Shaping a minibinder against a Pseudoclavibacter VWA domain-containing protein

An arginine stood out on the helical binding site of this target, a VWA domain-containing protein from Pseudoclavibacter. Two helices of the starting 73-residue minibinder touched it, as did the loop between them. All structures and binding effects described here were predicted by computation, not measured in experiments.

Target sequence: MPRPSLLFGDQLPHLQAFAASSGVVDCRAERPASLTMSARAFVVAIDLRTSSTPQTARRQLKAVLKDAVVEARRYGQFAHFIVVYAADATDRRLDSAAAGLAMRVHASLERELGESVDVVLLDVTGCESPEGLSRRLAAHIQRPAGTASDSALRWRDVEERSIAAAAMSDYF

Starting binder: SSRSRRERRRYRRRLRRLLFRAKEKWYRKVGGSLDDDDEDDDEKFLRFLRRVSAAVSSGDYVRAIAIVLRYLA

Folding the sequences together gives this model.
Amino acid sequence: MPRPSLLFGDQLPHLQAFAASSGVVDCRAERPASLTMSARAFVVAIDLRTSSTPQTARRQLKAVLKDAVVEARRYGQFAHFIVVYAADATDRRLDSAAAGLAMRVHASLERELGESVDVVLLDVTGCESPEGLSRRLAAHIQRPAGTASDSALRWRDVEERSIAAAAMSDYF
Amino acid sequence: SSRSRRERRRYRRRLRRLLFRAKEKWYRKVGGSLDDDDEDDDEKFLRFLRRVSAAVSSGDYVRAIAIVLRYLA
């Protein structure tokens, strides 16, 4: 049986199709009692829509990521660490901060796990297709680690391209 | 032309290796900590990456490599 994708964090409507999809265990409201400590993907949903400034949104994103990195250690050798977040509106400063955090989370996880993990922070502000987002995430999770190392992407970057293709575009 | 494609592949391969070294240098400097208030260090490295990406987008792989070599020096 393939290892599941585990979904933690906030209730974002953008993720309703992903949360219901095959191979995903939704841990946002309550962790199932029988949850194994084994995952293919560790997925964190972060609702920043109530943050009043880009600085507040950045602080909240960082705080949740610190806790998520610590929690992810419980689930062994996963290939993907994925952060899905939504803000009130798209913001260049938040996007830039997310890029820096992606690099730092990647370094932190590789130190702690000792293995390759792809890290993606995906801003889904303005995404109106939970089904499309689910397809992008599912396809990305099936890929082996080491293809995208760390990326911060917006929904518009992956609306018409896979997450892997958009991430490679940022490096070359 | 197949010759031009081969040259671009060679440049991209060398650039990828150099960027790996640049990212390793950055990792050692910052240590991967999420606790530090180091937005300025992150912004400097991101600007460096954007300069390299711009050179690649314009097809100027020689410039892209030169930018990374200066960072590594």

That arginine, Arg104, lay beside the target's nonpolar Met103, in a site that also included the positively charged Lys62, Lys66 and Arg111 and the aromatic Phe172. Each trial made substitutions in the best binder so far, called the working design, and was compared with it.

Trial 1 changed Arg16 to Lys, Asp42 to Leu, Glu43 to Asp and Phe45 to Leu. The originals had touched target Phe172, Arg104, Ser96 and Met103, respectively. Computed binding fell sharply. No reliable complex emerged, though losing the Asp42 salt bridge may have contributed.

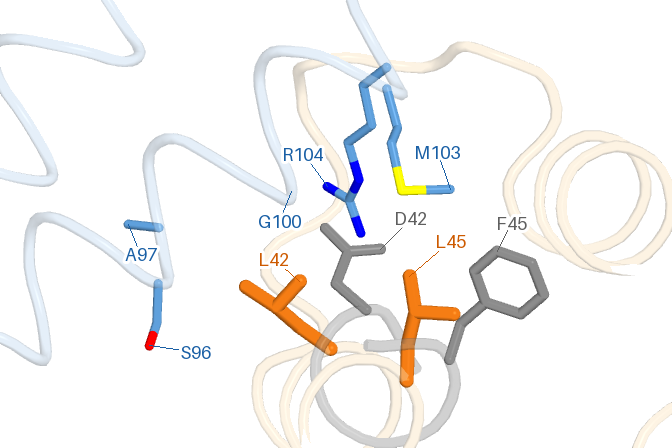
Asp42 to Leu and Phe45 to Leu, with old side chains gray, new ones orange, and target residues including Met103 and Arg104 blue. In every panel, a dashed line is a polar contact in that particular model; some don't hold up in repeat predictions, and the text doesn't count them.

Trial 2 changed Leu34 to Met, Asp42 to Ala, Glu43 to Ala and Leu49 to Lys. Leu34 had rested against target Lys66, Arg104 and Val105, the acids had engaged Arg104 and Ser96, and Leu49 had grazed Met103. The variant ranked lower. Its placement was uncertain, so no single cause could be identified.

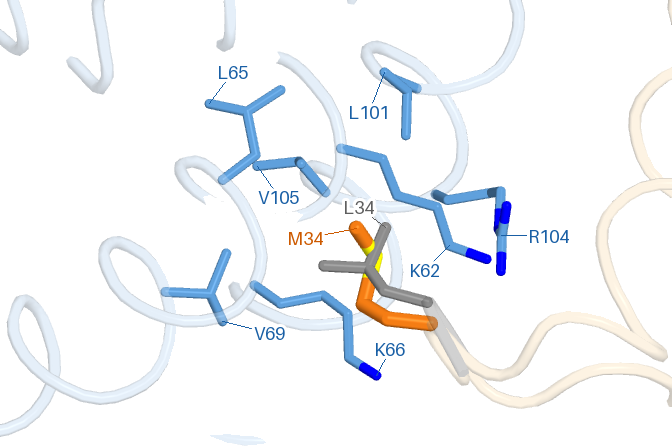
Leu34 to Met near target Lys66, Arg104 and Val105.

Trial 3 changed Leu19 to Val, Phe20 to Lys and Arg28 to Asp in the first helix. Leu19 had brushed target Phe172, while the others had no steady partner. Computed binding went up, and all three were kept. Val19 packed against Phe172, and Lys20 and Asp28 formed salt bridges with target Glu110 and Arg111. Better charge matching probably shared the credit with packing.

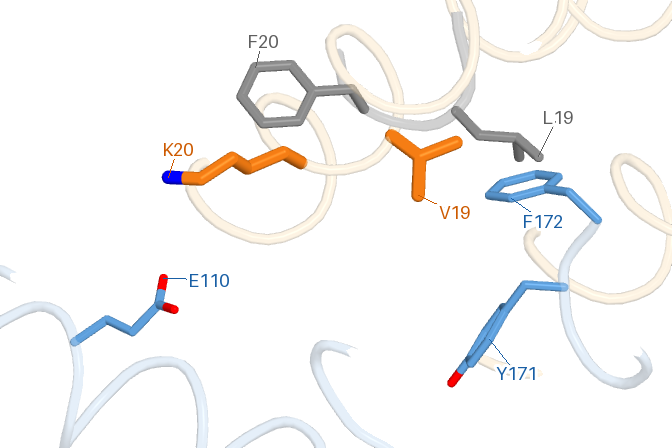
Leu19 to Val and Phe20 to Lys near target Glu110 and Phe172.

Trial 4 changed Val19 to Phe, Glu24 to Trp, Trp26 to Tyr and Asp35 to Tyr. Val19 had met target Phe172, Glu24 had grazed Arg111, Trp26 had covered Met103 and Arg104, and Asp35 had paired with target Lys66. This variant ranked far lower. It had no dependable binding position, leaving the cause open.

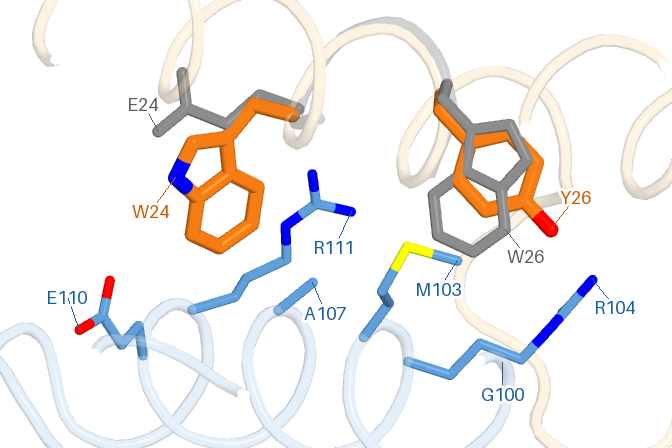
Trp26 to Tyr and Glu24 to Trp, overlaid on the earlier pose near target Met103, Arg104 and Arg111.

Trial 5 changed Trp26 to Thr and Asp42 to Gln, both partners of target Arg104. Computed binding dropped steeply. The binder could not be placed with confidence, perhaps because the arginine lost a broad ring and a countercharge together.

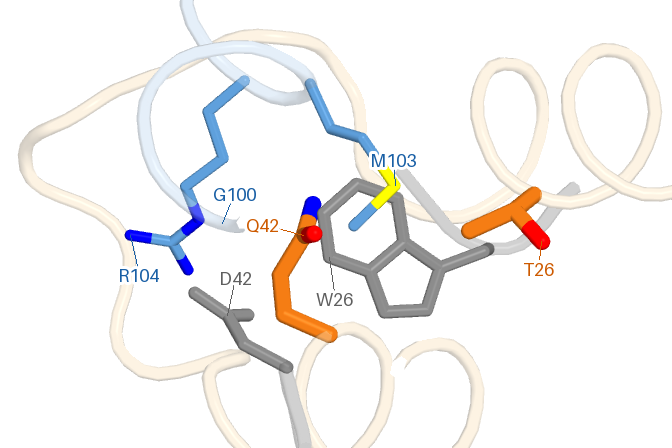
Trp26 to Thr and Asp42 to Gln near target Met103 and Arg104.

Trial 6 changed Ser4 to Thr, Lys20 to Arg, Tyr27 to Phe and Val30 to Ile. Ser4 had no steady contact, Lys20 had paired with target Glu110, Tyr27 had spanned Arg104, Ala107, Ser108 and Arg111, and Val30 had touched Arg104. The ranking was essentially unchanged, and the working design stayed. The replacements kept the same contacts, suggesting that the Tyr27 hydroxyl was dispensable.

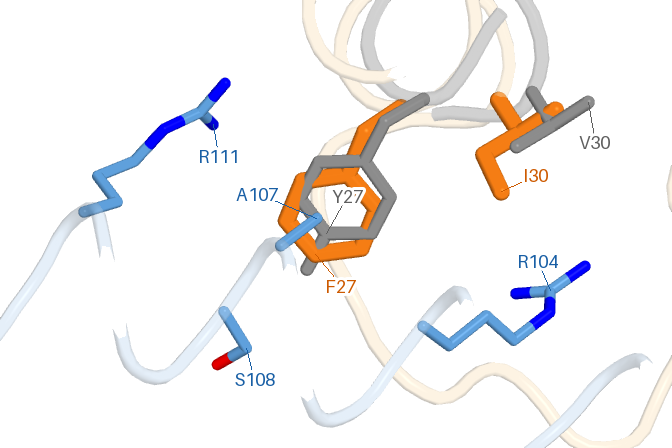
Tyr27 to Phe and Val30 to Ile near target Arg104 and Ala107.

Trial 7 changed Asp36 to Pro in the loop and Ser53 to Lys in the second helix. They had only skimmed target Lys62 and Asp170, respectively. The pair ranked higher and was carried forward. Pro36 settled against target Arg104 and Lys53 grazed Tyr171, although binder Asp37 lost a salt bridge to target Lys62. Proline restricts the backbone and may have steadied the loop, but its effect was not isolated.

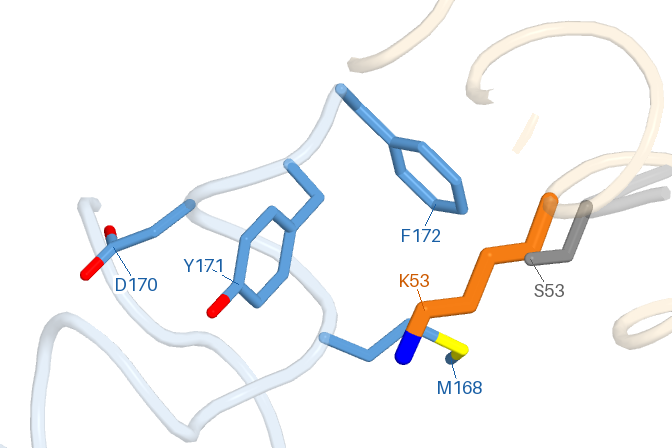
Ser53 to Lys near target Asp170 and Tyr171.

Trial 8 changed Leu15 to Phe, Arg16 to Val, Leu34 to Lys and Glu39 to Gln. The first two had lain by target Phe172, Leu34 against target Val69 and Val105, and Glu39 had bridged target Arg58 and Lys62. Computed binding went far down. Phe15 and Val16 both packed against Phe172, but Lys34 had no steady contact, neighbouring loop contacts vanished, and Gln39 made only a hydrogen bond. Lysine probably suited neither the valines nor their positive surroundings.

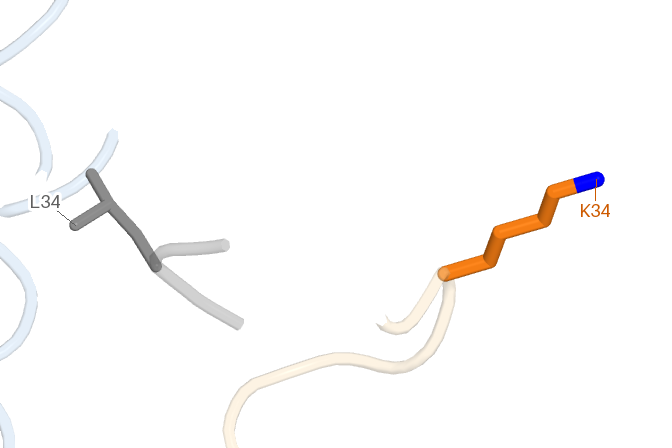
Leu34 to Lys, with the old binder overlaid on the new pose.

Trial 9 changed Glu24 to Asp, Leu46 to Lys and Leu49 to Pro. Leu46 had covered target Ala99 and Met103, while Glu24 and Leu49 had lightly touched Arg111 and Met103. The design ranked much lower. No trustworthy complex was predicted; a charge on a nonpolar patch and a proline within a helix were both plausible causes.

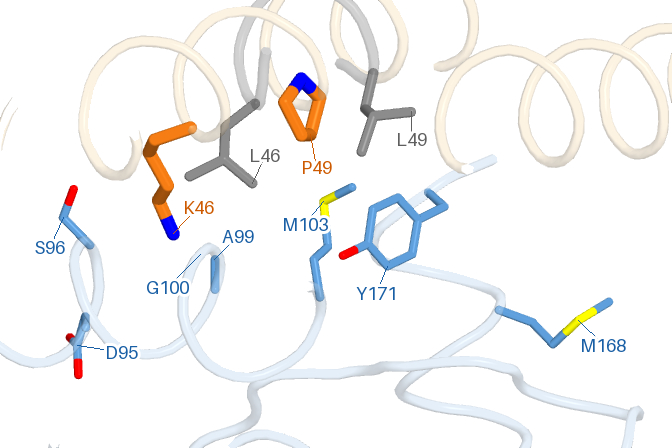
Leu46 to Lys and Leu49 to Pro near target Ala99 and Met103.

Trial 10 changed Arg12 to Tyr, Tyr27 to Gln, Pro36 to Gln and Glu39 to Thr. Arg12 had grazed target Phe172, Tyr27 and Pro36 had shared Arg104, and Glu39 had paired with target Arg58 and Lys62. A large fall in computed binding followed. The binder shifted: Tyr12 reached target Tyr171, but Gln27 retained only Ala107, and binder positions 20, 28 and 39 lost their salt bridges. These losses apparently outweighed the new contacts.

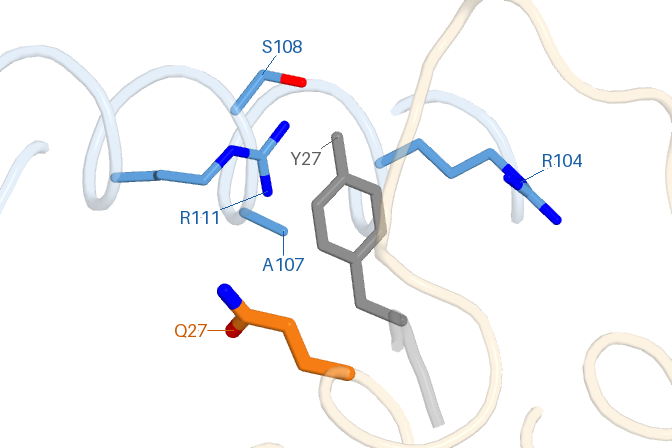
Tyr27 to Gln near target Arg104, Ala107 and Arg111.

Trial 11 changed Arg12 to Lys, Glu24 to Asp, Val30 to Ser and Ser58 to Ala. Only Val30 had made a firm contact, with target Arg104. Computed binding rose, and all four entered the working design. Asp24 formed a salt bridge with target Arg111 despite the nearby like charge of Glu110. Ser30 hydrogen-bonded to Arg104, which also gained binder Asp41 as a partner. Polar pairing with these arginines may have outweighed a lost bridge from binder Asp35 to target Lys66.

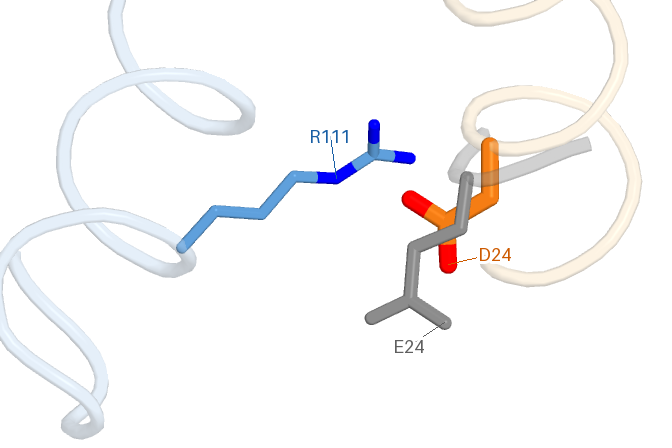
Glu24 to Asp near target Arg111.

Trial 12 changed Tyr27 to Ala and Glu39 to Asp. The ring had stretched from target Arg104 to Arg111, and the acid had paired with target Lys62. The result ranked lower. Asp39 bridged both target Arg58 and Lys62, whereas Ala27 scarcely reached the surface, making the missing ring the likelier cause.

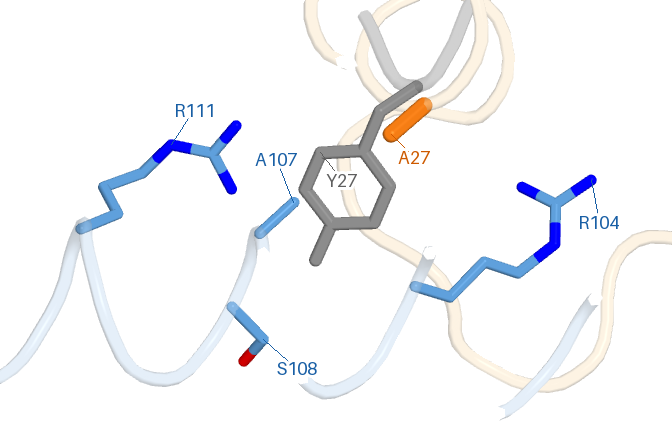
Tyr27 to Ala near target Arg104, Ala107 and Arg111.

Trial 13 changed Tyr27 to Phe, Leu34 to Tyr, Glu39 to Lys and Lys53 to Arg. Tyr27 and Leu34 had both touched target Arg104, Glu39 had paired with target Lys62, and Lys53 by now bridged to Asp170. Computed binding went down sharply. Phe27 preserved its contacts, but Tyr34 kept only the two target valines, Lys39 approached the positive target Arg58, and Arg53 traded the salt bridge for a hydrogen bond. Repulsion and poorer loop packing were likely contributors.

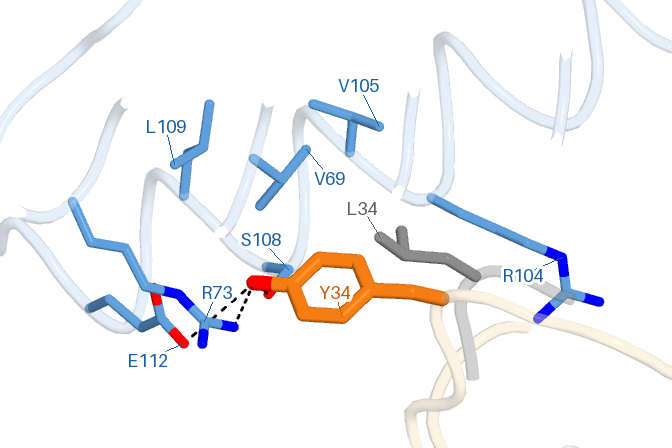
Leu34 to Tyr near target Val69 and Val105.

Trial 14 changed Lys23 to Asn, Trp26 to Glu and Tyr27 to Arg. Lys23 had paired with target Asp150, and the rings had covered the helix bearing Arg104. The variant ranked far lower. In a shifted complex, Asn23 hardly reached Asp150, while Glu26 and Arg27 touched target Met103 but not Arg104. Binder Lys20 and Asp24 lost their salt bridges, suggesting that the original trio had helped position the helix.

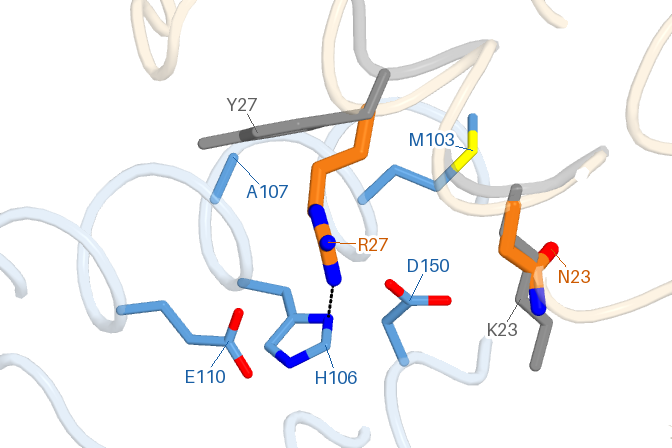
Tyr27 to Arg and Lys23 to Asn near target His106 and Asp150, with the old binder overlaid on the new pose.

Trial 15 changed Leu15 to Val, Val19 to Phe, Trp26 to Ala and Asp35 to Ser. The first two had met target Phe172, Trp26 had covered Met103 and Arg104, and Asp35 had paired with target Lys62. Computed binding fell heavily. The binder moved, Phe19 kept Phe172 while Val15 lost it, and Ala26 touched only Met103. The smaller side chains probably supplied too little surface.

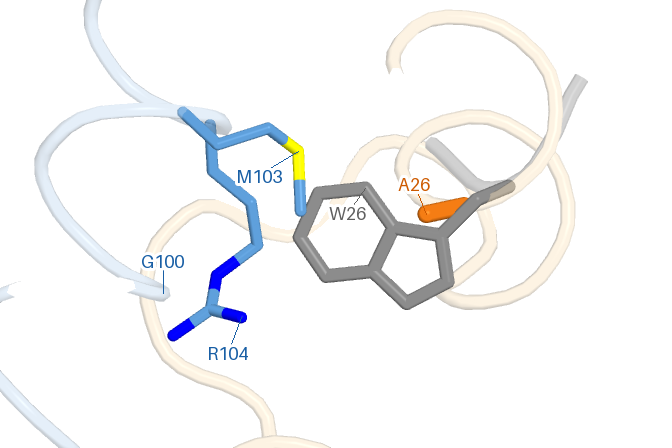
Trp26 to Ala near target Met103 and Arg104.

Trial 16 changed Lys23 to Tyr and Trp26 to Tyr. Both had touched target Met103, with Lys23 also engaging Asp150 and Trp26 engaging Arg104. The pair ranked much lower. The tyrosines packed against the target and hydrogen-bonded to Asp150 and Arg104, but the salt bridges of binder positions 20 and 23 disappeared. The contacts did not fully explain so large a fall.

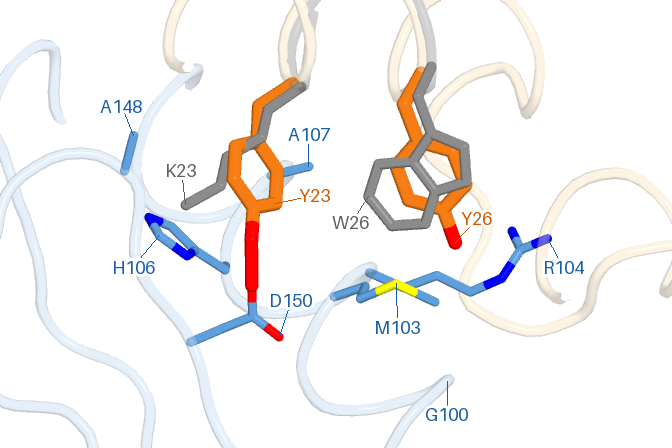
Lys23 to Tyr and Trp26 to Tyr near target Arg104 and Asp150, with the old binder overlaid on the new pose.

Trial 17 changed Arg16 to Asp, Asp42 to Tyr and Val52 to Ile, whose target partners had been Tyr171, Arg104 and Phe172. Computed binding dropped greatly. Tyr42 lay against target Ala97, Gly100, Leu101 and Arg104, while Asp16 made only glancing contact and Ile52 none that lasted. The added packing seemingly could not replace the lost salt bridge and other contacts.

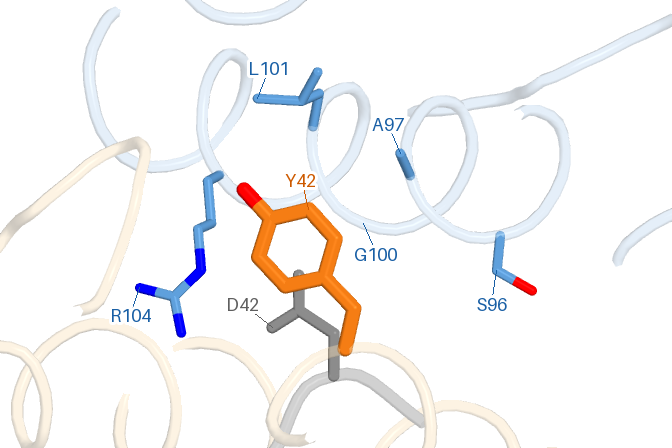
Asp42 to Tyr near target Gly100, Leu101 and Arg104.

The best design overall came from trial 11 and combined the substitutions of trials 3, 7 and 11. It ranked far higher than the start, with a confidently predicted interface.

Final binder: SSRSRRERRRYKRRLRRLVKRAKDKWYDKSGGSLDPDDEDDDEKFLRFLRRVKAAVSAGDYVRAIAIVLRYLA

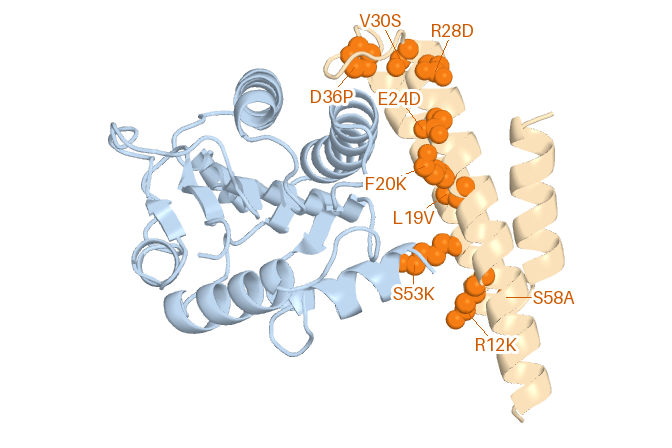
The final complex, with the target pale blue, the binder pale orange, and side chains that differ from the start as orange spheres.

The predictions favored a binder that surrounded target Arg104 with both packing and polar partners: Trp26, an aromatic ring at position 27, Leu34 and Pro36, together with Ser30, Asp41 and Asp42. Nonpolar binder residues covered two further patches, with Phe45, Leu46 and Leu49 on target Met103, and Leu15, Val19 and Val52 on target Phe172. The favored charges were positive at binder positions 20, 23 and 53, facing target Glu110, Asp150 and Asp170. They were negative at 24 and 28, facing target Arg111, and at 35 and 39, facing target Lys62.

The predictions disfavored every variant that replaced binder Trp26, Leu34 or Asp42, removed the ring at 27, or put lysine at 39 or 46. Because substitutions always came in groups, these preferences remained inferences, best supported where several different replacements pointed the same way.